User: The target is bacterial fluorescence recovery protein: MCTGHPTYESKINMNEINWSKSEKVIARRAFDTAYKRECDAIITKLKEMVVKAKEPDDIWQIHNYLTEQREAIDEKYDYRYSILISVFARVLNEGWLRQTDLEELGEKKIEEIRKIASL

The starting nanobody is: QVQLVESGGGLVQAGGSLRLSCAASGFTFDFYVMGWYRQAPGKQRELVAAISTGGRTNYGDSVKGRFTISRGNAKNTVYLQMNSLSVEDTAVYYCARSERPGFGLGEEEDYGYWGQGTQVTVSS

Modelled complex:
Amino acid sequence: MCTGHPTYESKINMNEINWSKSEKVIARRAFDTAYKRECDAIITKLKEMVVKAKEPDDIWQIHNYLTEQREAIDEKYDYRYSILISVFARVLNEGWLRQTDLEELGEKKIEEIRKIASL
Amino acid sequence: QVQLVESGGGLVQAGGSLRLSCAASGFTFDFYVMGWYRQAPGKQRELVAAISTGGRTNYGDSVKGRFTISRGNAKNTVYLQMNSLSVEDTAVYYCARSERPGFGLGEEEDYGYWGQGTQVTVSS
């Protein structure tokens, strides 16, 4: 019986979530879409920083920004089915995905994603 | 050409330790997730450990606390320290590299390049 011991602070229980073949295709596409959108935003910001760079310290600011973004991307974009619901919730909440990017997933998965994203 | 060459396997008594190395070449090592998988006779290949480009790690349940994955970016090498070995750890151990750069730890299907493997045999 899944009685929902976890609440607002707990990790979601991924034990019973299965990904069908069609859902895996949708998930990979959505994941790649989010990744591309976030990387495009990083590139845009980088171009702005380069245009404004005039002093030696500006180089180190660019370096720090890129290092921070690399670390964030590494942590966030982790394609493991056991955590993928949480990954989608995060990128949806941060604006890298829209609900329409996820429409073709099963209702159960969409509901879990939205529940985590709204918290 | 992407090449992954495992070494350090062999015969060890139960309770003992081994350290595996995987020498990598043909790609920019720092940009890829690396992993160790193993396959015992008659069993499916399973995750042992994976390490992201940023150093985050994931371990198979049966090896947590006993095995440690690490990477030496200056030497293009990924390592697996195996302690407290038991007969159940007997397997061929494979080094693997993620298919794409810049991704997190991933699933087995995300690893596109594999070494030929090194045999680890634990005697009782």
């Amino acid at each position: 019986m899944c009685t929902g011991h976890p609440t607002y602070e707990s990790k979601i229980n991924m034990n019973e979530i299965n990904w069908s073949k069609s859902e895996k295709v949708i998930a990979r596409r959505a994941f790649d879409t989010a990744y591309k959108r976030e990387c495009d935003a990083i590139i845009t910001k980088l171009k702005e920083m380069v245009v404004k760079a005039k002093e030696p310290d500006d180089i180190w600011q660019i370096h720090n920004y890129l290092t921070e973004q690399r670390e964030a991307i590494d942590e966030k974009y982790d394609y493991r089915y056991s955590i993928l619901i949480s990954v989608f919730a995060r990128v949806l909440n941060e604006g890298w995905l829209r609900q329409t990017d996820l429409e073709e997933l099963g209702e159960k998965k969409i509901e879990e994603i939205r529940k985590i994203a709204s918290l | 050409q992407v090449q992954l060459v495992e070494s350090g396997g062999g015969l060890v008594q139960a309770g003992g330790s081994l350290r595996l190395s995987c020498a990598a070449s043909g790609f920019t090592f720092d940009f890829y997730v690396m992993g160790w998988y193993r396959q015992a006779p008659g069993k499916q290949r399973e995750l042992v450990a994976a390490i992201s480009t940023g150093g985050r790690t994931n371990y198979g349940d049966s090896v947590k606390g006993r095995f440690t994955i690490s990477r030496g970016n200056a030497k293009n090498t990924v390592y697996l320290q195996m302690n407290s070995l038991s007969v159940e750890d007997t397997a061929v151990y494979y080094c693997a590299r993620s298919e794409r750069p810049g991704f997190g730890l991933g699933e087995e299907e995300d690893y596109g390049y594999w070494g030929q493997g090194t045999q680890v045999t634990v005697s009782s």

Advisor: All structures and binding effects here are predictions from modelled interfaces, not measurements.

User: Would Ser52Arg, numbering sequentially along the chain, be a step backward for this binder?

Advisor: Yes, predicted binding worsens sharply. Ser52, in CDR2, hydrogen-bonds to target Asp74, whereas the arginine variant has no reliable pose. A positive charge might seem to suit aspartate, but the long side chain probably lacks room.

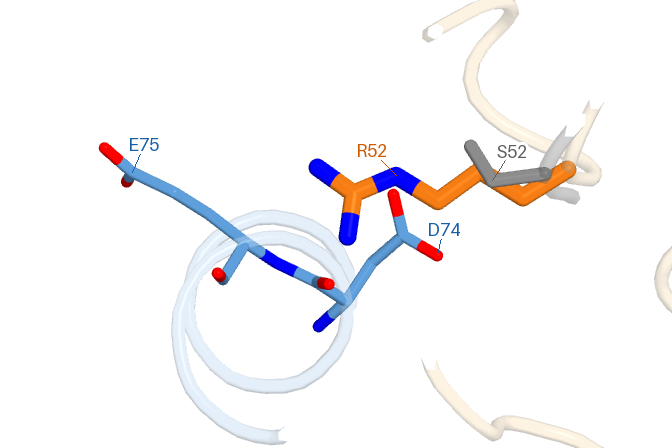
Ser52Arg overlaid on the earlier pose, with the old side chain gray, the new one orange, and target Asp74 and Glu75 blue. Dashes in these pictures mark polar contacts in a single prediction; a bond that most other predictions lack is treated as absent in the text.

User: How would you describe the impact of Arg100Gly on binding?

Advisor: Strongly negative, the predictions suggest. Arg100, in CDR3, forms a salt bridge with target Asp32 while lying near the like-charged target Arg28. The variant's placement is uncertain, but losing the bridge plausibly outweighs any relief from repulsion.

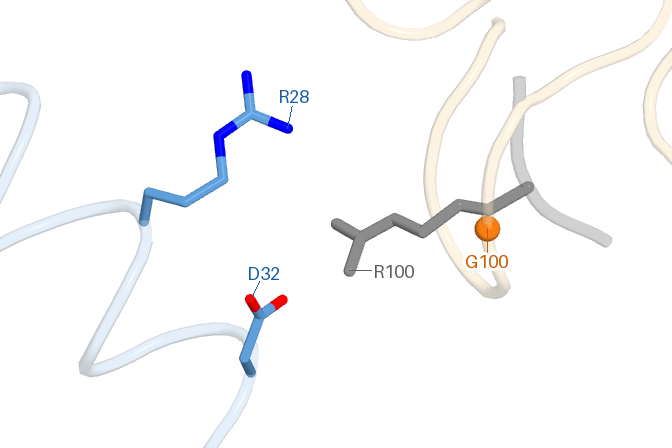
Arg100Gly beside target Arg28 and Asp32.

User: Summarise the binding consequence of Ser52Glu.

Advisor: Greatly reduced predicted binding. No dependable pose shows what replaces serine's hydrogen bond to target Asp74. Glutamate adds both length and negative charge beside an acidic patch, and either could be responsible.

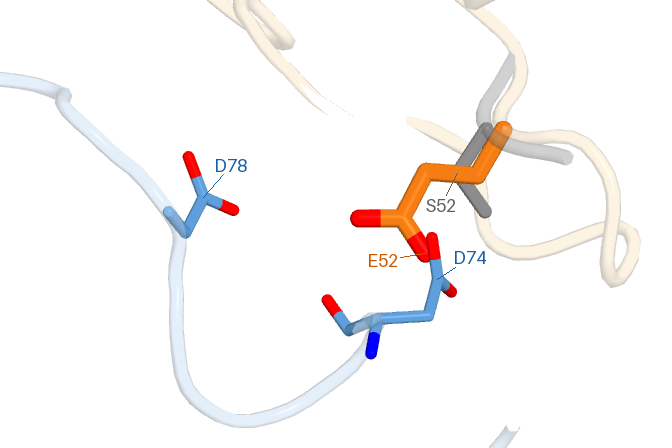
Ser52Glu overlaid on the earlier pose, near target Asp74 and Asp78.

User: Is binding preserved, improved, or reduced following Arg56Ser?

Advisor: Reduced, in the prediction. Arg56, in CDR2, makes salt bridges with target Asp74 and Asp78 and hydrogen-bonds to the Asp74 backbone. The variant's contacts are unresolved, but short, neutral serine cannot supply that charge pairing.

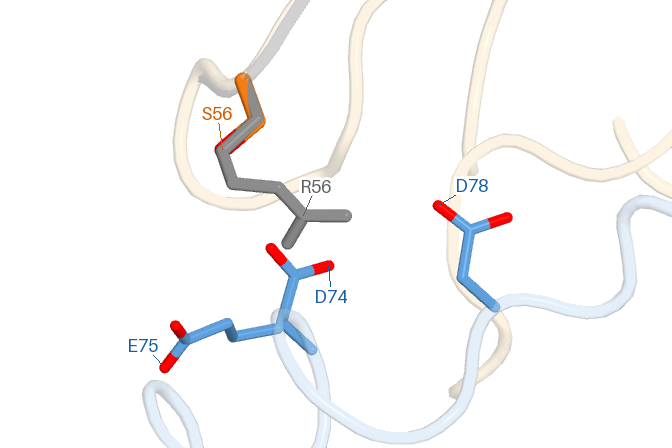
Arg56Ser overlaid on the earlier pose, near target Asp74, Glu75 and Asp78.

User: Does Asp30Ile + Arg100His bring stronger binding than the working design?

Advisor: No, computed binding weakens. Asp30, in CDR1, hydrogen-bonds to target Arg70 through its backbone, which isoleucine could also do. Histidine, shorter and mostly neutral, seems a poor replacement in the bridge to target Asp32. The pose is uncertain, however, and neither substitution can be blamed alone.

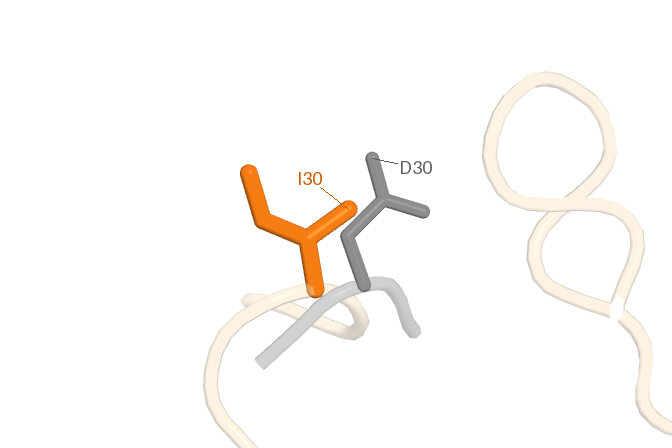
Asp30Ile, with no target residue near enough to draw.

User: Would Leu105Trp be a step backward?

Advisor: Yes, predicted binding is much worse. Leu105, in CDR3, rests against target Arg80, and its backbone hydrogen-bonds to target Asp78. The variant cannot be placed with confidence; tryptophan's double ring may be too large here.

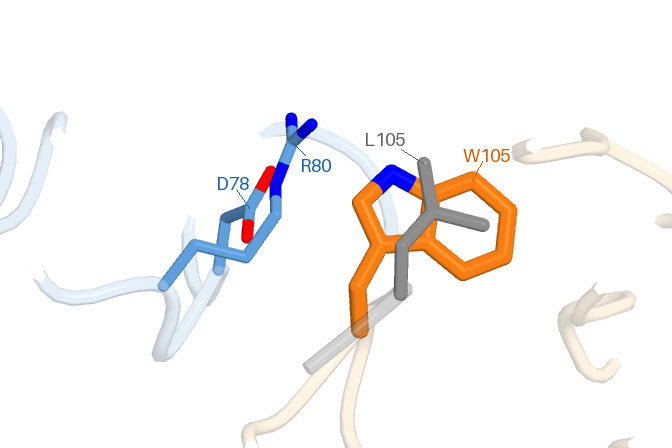
Leu105Trp beside target Asp78 and Arg80.

User: How would you describe the impact of Glu107Asp?

Advisor: Most likely very negative, going by the prediction. Glu107, in CDR3, lies along target Tyr79, Arg80 and Tyr81, pairs backbones with Tyr79 and hydrogen-bonds to the Tyr81 backbone. No clear pose emerges with aspartate, which keeps the charge but may be too short to reach Tyr81.

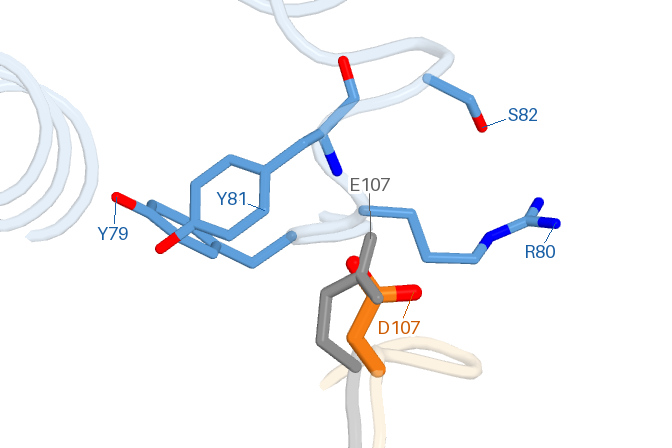
Glu107Asp overlaid on the earlier pose, near target Tyr79, Arg80 and Tyr81.

User: Summarise what Ser52Lys does to binding.

Advisor: Sharply reduced predicted binding, without a trustworthy pose. Long side chains of either charge fare badly in place of serine, suggesting that size matters most beside target Asp74.

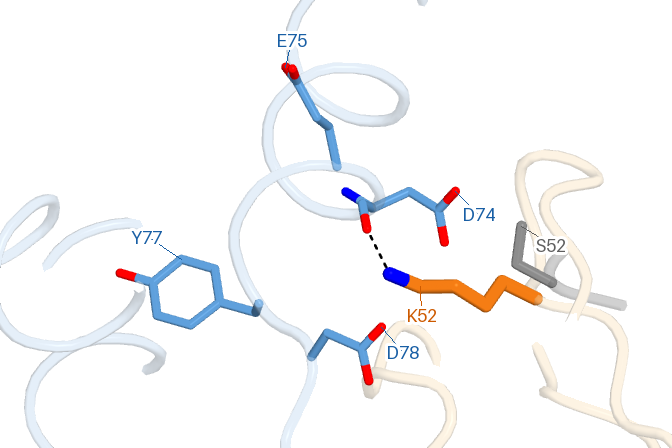
Ser52Lys beside target Asp74, Glu75, Tyr77 and Asp78.

User: Is binding preserved, improved, or reduced following Gly54Ala + Glu107Arg?

Advisor: Greatly reduced, as modelled. Gly54, in CDR2, only grazes target Asp74, while Glu107 holds target Tyr79 through Tyr81. Arginine reverses the charge and probably forfeits the hydrogen bond to the Tyr81 backbone, but the new contacts are unknown and alanine may contribute too.

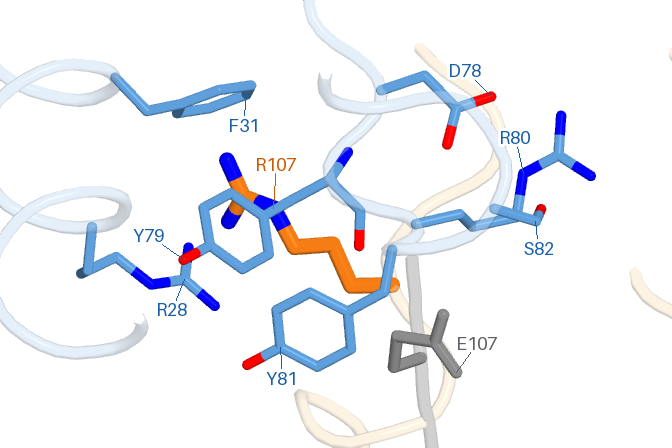
Glu107Arg overlaid on the earlier pose, with target residues including Tyr79, Arg80 and Tyr81.

User: Does Leu105His bind more strongly than the working design?

Advisor: No, predicted binding weakens. The variant's pose is unsettled, but polar histidine may sit less well than leucine against target Arg80. The starting nanobody remains the working design.

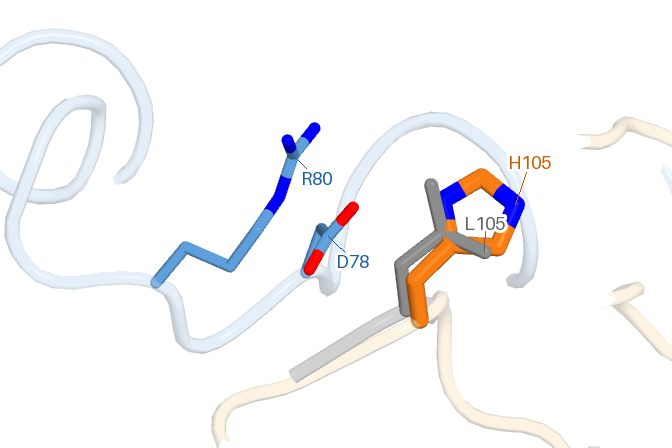
Leu105His beside target Asp78 and Arg80.

User: Would Gly54Phe be a step backward?

Advisor: No, it is a predicted step forward. Where glycine scarcely reaches target Asp74, phenylalanine lies against Arg70, Glu71 and Asp74 on a target helix. Binder Asn58 also gains a hydrogen bond to target Arg80. Charged side chains have hydrocarbon stems, and covering them probably helps. Gly54Phe joins the working design.

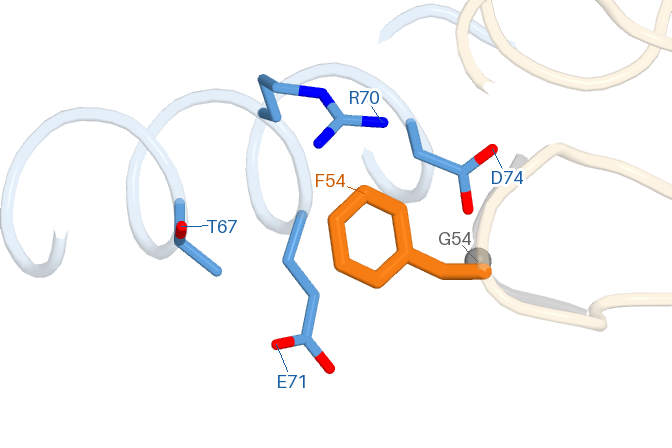
Gly54Phe, with the old binder overlaid on the new pose, near target Thr67, Arg70, Glu71 and Asp74.

User: How would you describe the impact of Phe103Ile + Leu105Phe?

Advisor: Strongly positive, according to the prediction. In the working design's CDR3, Phe103 contacts target Phe31 and Tyr35, and Leu105 pairs backbones with target Tyr79. Afterwards, Ile103 nestles against target Phe31 and Tyr79 and takes over that backbone pairing. Phe105 covers target Asp78 and Arg80, with a backbone hydrogen bond to Asp78.

Elsewhere, binder Arg56 shifts its packing from target Glu75 to Asp74, the binder's own Phe31 leaves target Arg70, and binder Glu109 loses its hydrogen bond to target Tyr81. A better-seated loop seems to outweigh these losses, though neither substitution earns the credit alone. Both enter the working design.

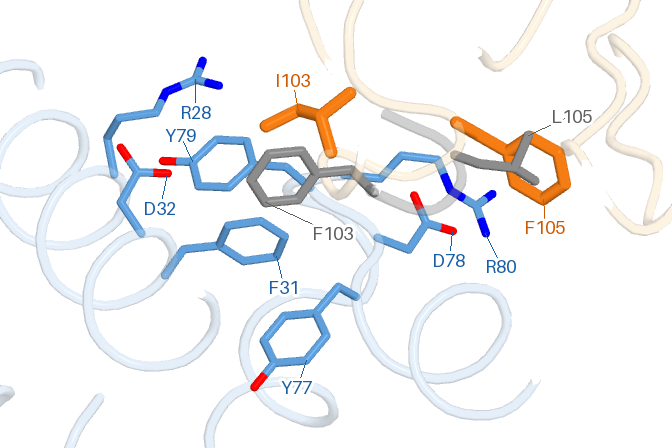
Phe103Ile + Leu105Phe, with target residues including Phe31, Asp78, Tyr79 and Arg80.

User: Summarise the binding consequence of Gly106Ala.

Advisor: Much weaker predicted binding. The backbone of Gly106, in CDR3, hydrogen-bonds to target Asp78, while alanine merely brushes target Tyr79 and Arg80. Binder Ile103 trades target Tyr79 for Tyr35, binder Phe105 loses its hydrogen bond to Asp78, and binder Arg56 approaches the like-charged Arg80. The loop may need glycine's small size or backbone freedom.

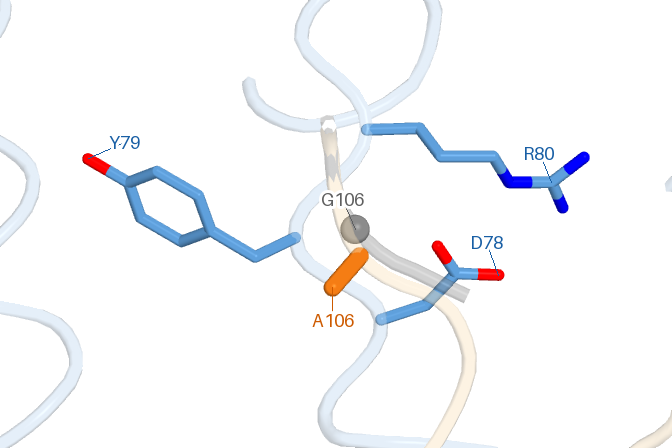
Gly106Ala beside target Asp78, Tyr79 and Arg80.

User: Is binding preserved, improved, or reduced following Arg56Pro + Ile103Val?

Advisor: Heavily reduced, by prediction. Proline gives up Arg56's salt bridge, hydrogen bond and packing with target Asp74 and finds no lasting contact. Valine loses Ile103's hold on target Phe31 and Tyr79, only skimming Tyr35, Asp74 and Tyr77. Binder Ser52 and Asn58 also lose their hydrogen bonds, and new backbone bonds from binder Pro101 and Gly104 apparently cannot compensate. The two substitutions' effects cannot be separated.

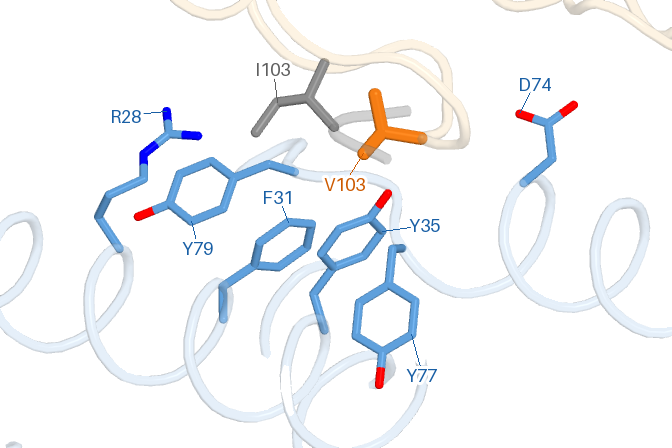
Ile103Val, with target residues including Phe31, Tyr35, Tyr77 and Tyr79.

User: Does Gly106Arg bring stronger binding than the working design?

Advisor: No, computed binding weakens greatly. Arginine loses glycine's backbone hydrogen bond to target Asp78 and hardly meets target Tyr79 and Arg80. The backbone bonds from binder Ile103 to target Tyr79 and from binder Asp30 to target Arg70 also disappear. As with alanine, adding a side chain seems to unseat the loop.

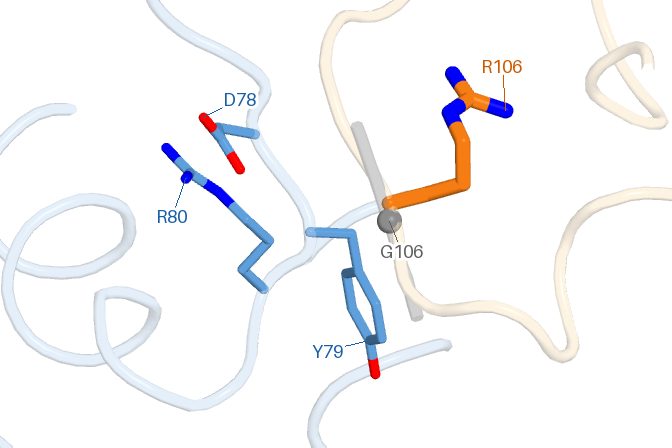
Gly106Arg beside target Asp78, Tyr79 and Arg80.

User: Which design is best overall?

Advisor: Gly54Phe + Phe103Ile + Leu105Phe, which has a confidently modelled interface and far better predicted binding than the start.

Its sequence is: QVQLVESGGGLVQAGGSLRLSCAASGFTFDFYVMGWYRQAPGKQRELVAAISTFGRTNYGDSVKGRFTISRGNAKNTVYLQMNSLSVEDTAVYYCARSERPGIGFGEEEDYGYWGQGTQVTVSS

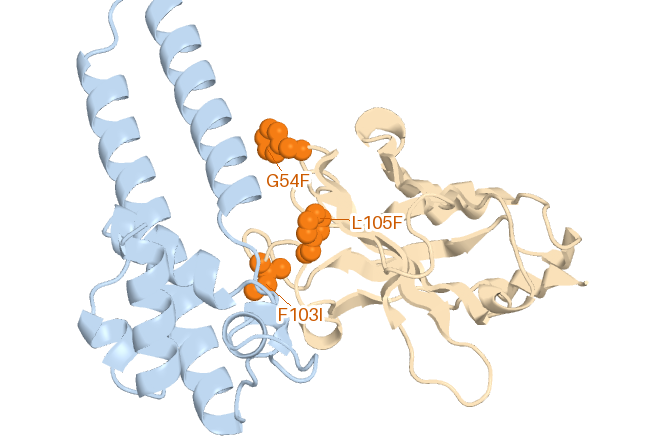
The final complex, with the target pale blue, the binder pale orange and the substituted side chains as orange spheres.

User: What does this target want from a binder?

Advisor: The predictions favor a CDR3 whose backbone, from 103 to 107, hydrogen-bonds along the target loop spanning Tyr77 to Tyr81. That stretch does best with hydrophobic Ile103 and Phe105 together, glycine at 106 and glutamate's full reach at 107. Nearby, binder Arg100 bridges to target Asp32, while binder Glu109 and Asp110, neither varied here, pair with target Arg28.

In CDR2, they favor small, polar Ser52, aromatic Phe54 and positive Arg56 around target Asp74. They disfavor long charged residues at 52, removing arginine from 56 or 100, tryptophan or histidine at 105, adding a side chain at 106, and shortening Glu107.